# Editing an antibody against the Gnk2-homologous domain of Cysteine-rich repeat secretory protein 1

How does an antibody grip a surface where greasy and polar groups lie side by side? This site, on the Gnk2-homologous domain of Arabidopsis thaliana Cysteine-rich repeat secretory protein 1, is built mostly of strands that display aromatic and aliphatic side chains among amides, hydroxyls and charges. A binder must cover the nonpolar surface while leaving buried polar groups with partners.

Target sequence: DQGPFVTWTSYDTTLYQFYFINTVEYRMDRLIQEAYSSSSYFAEETYHVSYLGEVYDLNGLVQCTPDLNQYDCYRCLKSAYNETKDCCYGKRFALVYSSNCMLTYKATFL

Starting antibody Fv: VH: EVQLVQSGAEVKKPGSSVKVSCKASGGTSRVYEISWVRQAPGQGLEWMGGIFPFLDVANYAQKFQGRVTITADESTSTAYMELSSLRSEDTAVYYCARTDLFRSRGFIWGQGTLVTVSS VL: NFMLTQPHSVSESPGKTVTISCTRSSGSIGSSSVYWYQQRPGSAPTTVIYRNSKRPSGVPDRFSGSIDSSSNSASLTISGLKTEDEADYYCQSFDRSTKYFVFGGGTKLTVL

All structures and binding effects here come from computation, not experiment. Numbering runs sequentially along each chain, and antibody residues are marked VH or VL. Each variant is made from the working design, the best so far, and compared with it.

## VH Phe52Tyr, Leu55Phe and Arg105Pro

In CDR-H2, VH Phe52 rests on target Trp8 and Leu95, and VH Leu55 on target Phe93, Leu95 and Lys106. VH Arg105, in CDR-H3, has no lasting target contact.

The predicted effect is neutral, so the working design stands. Both CDR-H2 positions keep their partners, and VH Phe55 adds target Thr104, while the proline makes no steady contact. VH Arg30 loses its salt bridge to target Glu44, perhaps offsetting the gain.

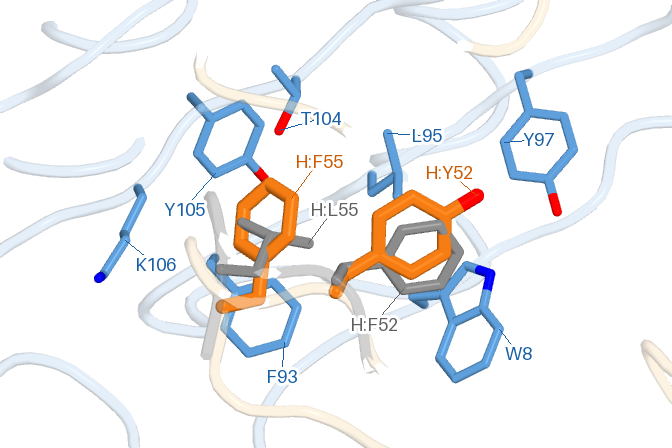
VH Leu55Phe and Phe52Tyr near target Trp8, Phe93, Leu95 and Lys106, with old side chains gray, new ones orange and target residues blue. Only one of the repeated predictions is pictured each time, with dashes for its possible hydrogen bonds; the text counts only contacts that most of the models share.

## VH Phe54His and Leu101Tyr

VH Phe54 lies against target Lys106 and hydrogen-bonds to it through the backbone. VH Leu101, in CDR-H3, covers target Leu95, Tyr97 and Met102.

This pair is predicted to diminish binding. Histidine keeps the hydrogen bond but loses the packing, and tyrosine gives up target Leu95. More polar rings may suit these nonpolar contacts less well.

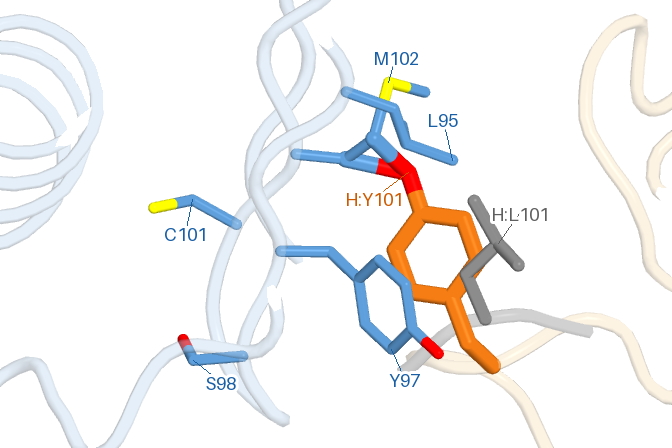
VH Leu101Tyr beside target Leu95, Tyr97 and Met102.

## VH Phe52Asn and Arg103Tyr

VH Phe52 spans target Trp8 and Leu95. VH Arg103 touches target Thr65 and Ser99, forms a salt bridge with Asp67 and hydrogen-bonds to Asn100.

Here the predicted effect is negative. Asparagine only grazes target Leu95, while tyrosine meets target Thr65 and Pro66 without arginine's polar bonds. Either loss could be responsible.

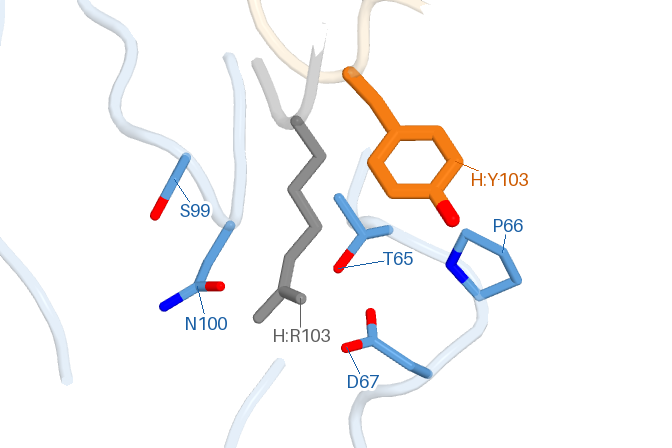
VH Arg103Tyr near target Thr65, Pro66 and Asp67.

## VH Arg30Phe and Phe102Tyr

VH Arg30, in CDR-H1, pairs with target Glu44 and touches Leu61. VH Phe102 sits among target Gln63, Cys64, Thr65, Ser99, Cys101 and Met102.

The variant is predicted to diminish binding greatly. The new phenylalanine finds nonpolar contacts and the tyrosine hydrogen-bonds to target Gln63, but the salt bridges to target Glu44 and Asp67 disappear. Burying a hydroxyl may also cost more than its bond repays.

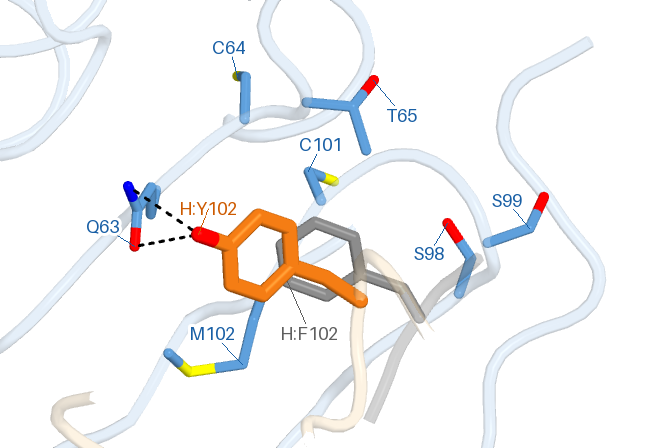
VH Phe102Tyr among target Gln63, Thr65 and Met102.

## VH Phe54Ile and VL Lys99Phe

VH Phe54 contacts target Lys106. VL Lys99, in CDR-L3, lies along target Val6 and Trp8 and hydrogen-bonds to the Thr7 backbone.

The predicted effect is strongly negative. The complex cannot be modelled reliably, so no new contacts can be read. A phenylalanine side chain cannot donate lysine's hydrogen bond, which is one possible cause.

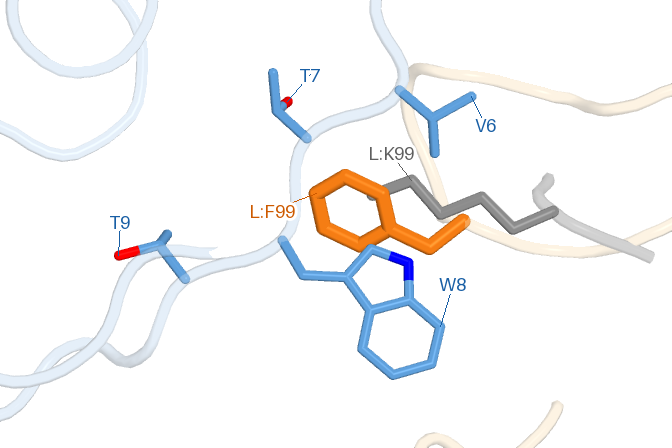
VL Lys99Phe with target Val6, Thr7 and Trp8.

## VH Leu55Met, Leu101Met and Arg103Asn

Both VH leucines touch target Leu95, and VH Arg103 bonds to target Asp67 and Asn100.

Together these edits are predicted to diminish binding sharply. Neither methionine holds target Leu95. Asparagine makes a backbone hydrogen bond with target Ser99 but no salt bridge, and VH Phe54 lets go of target Lys106. The damage is plausibly shared between the two loops.

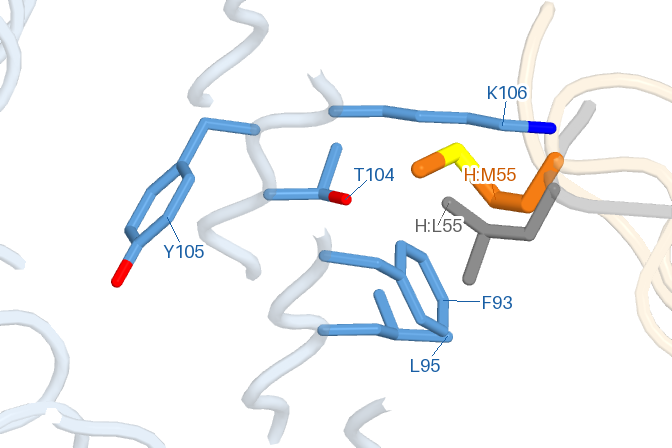
VH Leu55Met near target Phe93, Leu95, Thr104 and Lys106.

## VH Leu55Phe, VH Phe102Gly and VL Ser33Tyr

VH Leu55 meets target Phe93, Leu95 and Lys106, and VH Phe102 fills the space around target Cys64 and Cys101. VL Ser33, in CDR-L1, has no steady partner.

The predicted effect is slightly positive, and this becomes the working design. VH Phe55 adds target Thr104, VH Gly102 forms a backbone hydrogen bond with target Thr65, and VL Tyr33 reaches target Ser99. Glycine may let the loop settle differently, making up for the lost ring, though no single edit can take the credit.

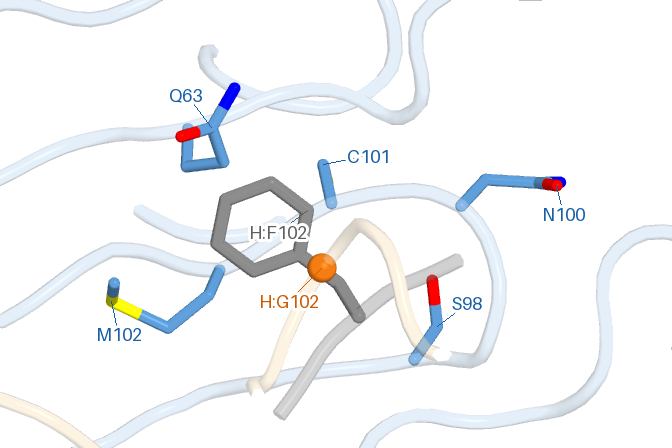
VH Phe102Gly near target Gln63, Cys101 and Met102, with the old binder laid onto the new pose.

## VH Leu101Phe and VL Arg96Val

VH Leu101 still covers target Leu95, Tyr97 and Met102, while VL Arg96 touches target Pro4 and Val6.

This variant is predicted to boost binding slightly, and both edits carry forward. Valine keeps arginine's contacts. Phenylalanine leaves target Leu95 and spreads over Gln63, Thr65 and the stretch from Tyr97 to Met102, possibly using room vacated by the former VH Phe102.

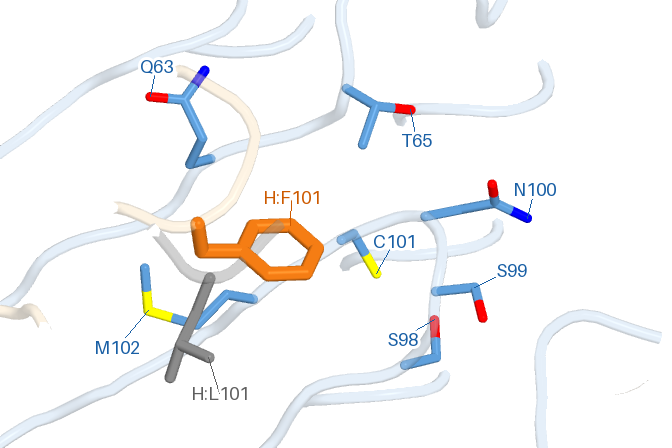
VH Leu101Phe among target Gln63, Thr65, Ser99 and Met102.

## VH Phe54Leu and VL Phe94Glu

VH Phe54 now touches target Asn59 as well as Lys106. VL Phe94, in CDR-L3, rests on target Val6 and Tyr97.

A large negative effect is predicted. Leucine merely brushes target Leu61, glutamate scarcely reaches target Tyr97, and neighbouring CDR-H2 contacts loosen. Removing two rings while putting a charge beside nonpolar surface probably explains the drop.

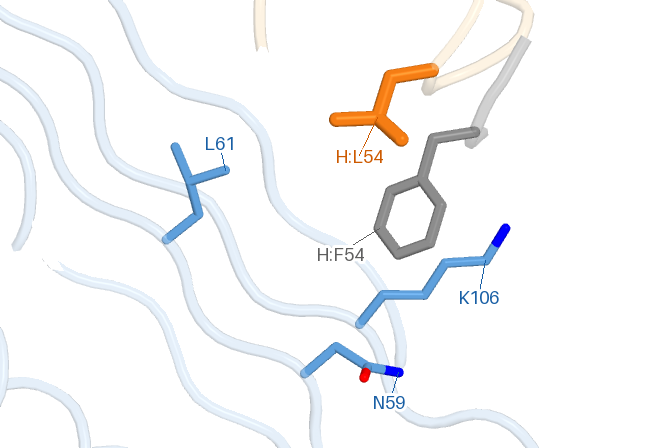
VH Phe54Leu near target Asn59, Leu61 and Lys106.

## VH Asp56Gly, VH Val57Thr and VL Val96Ala

VH Asp56 has no stable target contact. VH Val57 sits on target Trp8 and Phe93, and VL Val96 on target Pro4 and Val6.

The edits are predicted to diminish binding. Glycine gains no partner, threonine keeps both aromatic neighbours, and alanine loses target Val6. Poorer hydrophobic burial may outweigh new hydrogen bonds between CDR-L1 and the start of the target chain.

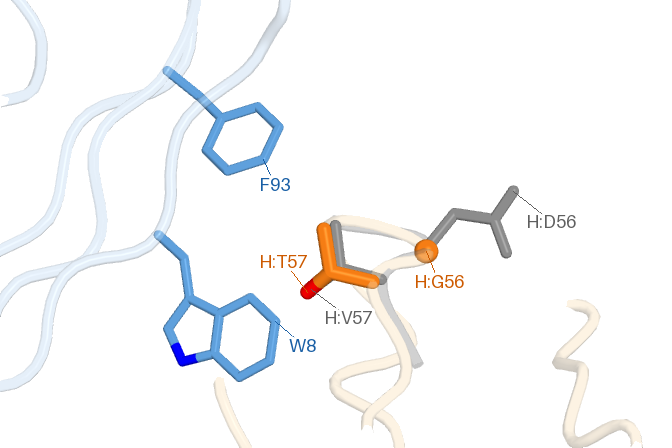
VH Val57Thr and Asp56Gly beside target Trp8 and Phe93.

## VH Phe55Ser, VH Arg103Leu and VL Tyr33His

VH Phe55 covers target Phe93, Leu95, Thr104 and Lys106. VH Arg103 now touches target Phe42 and hydrogen-bonds to Gln63, while VL Tyr33 touches target Ser99 and bonds to Asn100.

The predicted effect is heavily negative. Serine retains only target Phe93, leucine has no steady contact, and histidine just skims target Ser99. Losses in several loops at once likely add up.

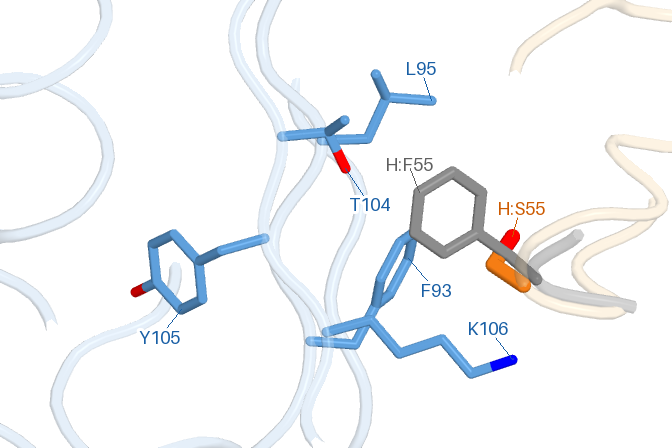
VH Phe55Ser near target Phe93, Leu95, Thr104 and Lys106.

## VH Val31Met and VL Val96Trp

VH Val31, in CDR-H1, contacts target Leu61 and Met102. VL Val96 contacts target Pro4 and Val6.

Enlarging both is predicted to diminish binding. Methionine adds target Thr104, and tryptophan adds target Tyr97, Ser98 and Ser99. However, VH Phe101 loses target Gln63, Thr65 and Ser98, suggesting that the two rings compete for space.

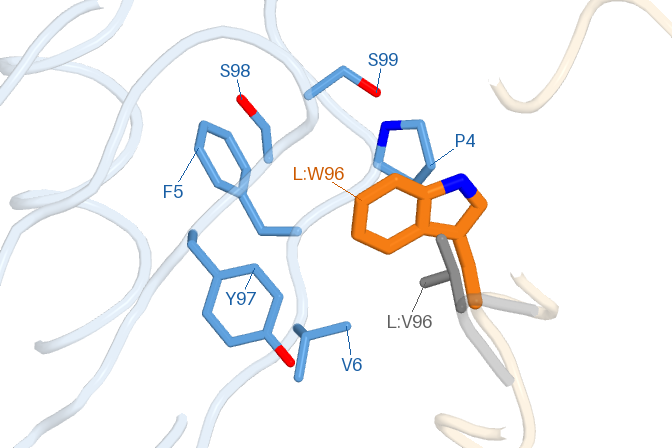
VL Val96Trp among target Pro4, Val6, Tyr97 and Ser98.

## VL Tyr33Thr and Lys54His

VL Tyr33 engages target Ser99 and Asn100. VL Lys54, in CDR-L2, has only glancing contact with target Asp67.

The predicted effect is positive, and both edits join the working design. Threonine makes a backbone hydrogen bond to target Ser99, while histidine stays marginal at target Asp67. The smaller threonine may fit this target loop better, but the contacts do not settle the cause.

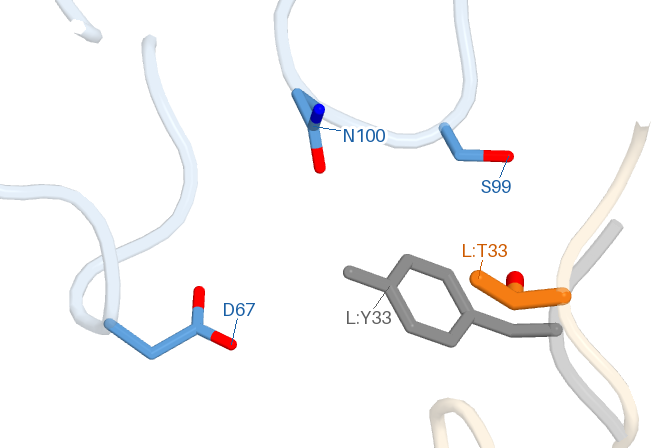
VL Tyr33Thr near target Asp67, Ser99 and Asn100.

## VH Phe52Tyr and VL Ser31Gly

VH Phe52 lies on target Trp8, Leu95 and Tyr97, and VL Ser31 touches target Pro4.

Predicted binding is essentially unchanged, and neither edit is kept. Tyrosine holds target Trp8 and Leu95 but not Tyr97, and glycine only brushes target Pro4 and Ser99. An added hydroxyl again seems tolerated at VH position 52.

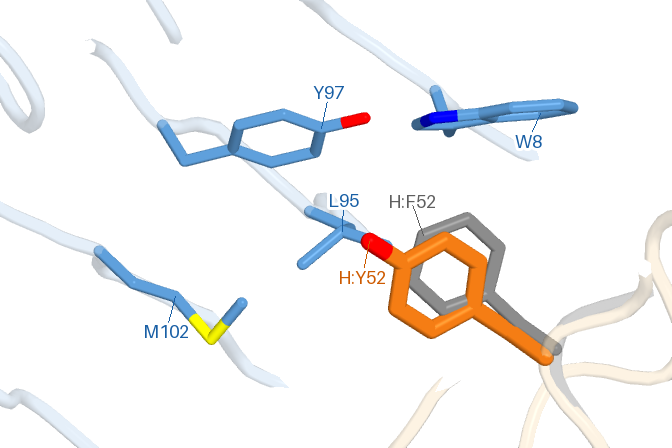
VH Phe52Tyr beside target Trp8, Leu95 and Tyr97.

## The resulting design

The best design carries VH Leu55Phe, Leu101Phe and Phe102Gly with VL Ser33Thr, Lys54His and Arg96Val. Together they are predicted to boost binding greatly over the start, and the interface is modelled with confidence.

Final sequence: VH: EVQLVQSGAEVKKPGSSVKVSCKASGGTSRVYEISWVRQAPGQGLEWMGGIFPFFDVANYAQKFQGRVTITADESTSTAYMELSSLRSEDTAVYYCARTDFGRSRGFIWGQGTLVTVSS VL: NFMLTQPHSVSESPGKTVTISCTRSSGSIGSSTVYWYQQRPGSAPTTVIYRNSHRPSGVPDRFSGSIDSSSNSASLTISGLKTEDEADYYCQSFDVSTKYFVFGGGTKLTVL

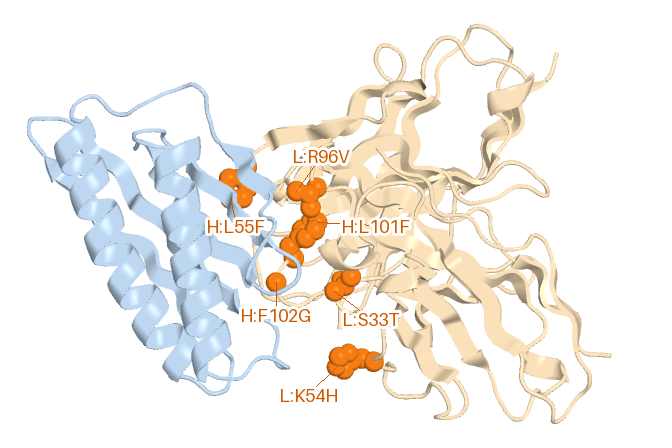
The whole final complex, with the target pale blue, the binder pale orange and side chains that differ from the start as orange spheres.

## What this target wants from a binder

The predictions favor an aromatic CDR-H2: phenylalanine or tyrosine at VH 52 over target Trp8 and Leu95, VH Phe54 against target Lys106, and VH Phe55 across target Phe93, Leu95 and Thr104, with nonpolar VH Val57 alongside. In CDR-L3, they favor VL Phe94, Val96 and Lys99 around target Val6, with the lysine bonding to the target Thr7 backbone.

In CDR-H3, the favored combination is VH Phe101, which in the final model rests only on target Tyr97, VH Gly102 bonding to target Thr65, and VH Arg103 against target Gln63. The target's polar loops take polar partners: VL Thr33 bonds to target Ser99, and the unedited VL Arg51 supplies the salt bridge to target Asp67.

The predictions disfavor variants that strip rings from CDR-H2, replace VH Arg103, put a charge at VL 94, or take VL 96 down to alanine or up to tryptophan. Because edits always come in groups here, each of these preferences is an inference from combinations.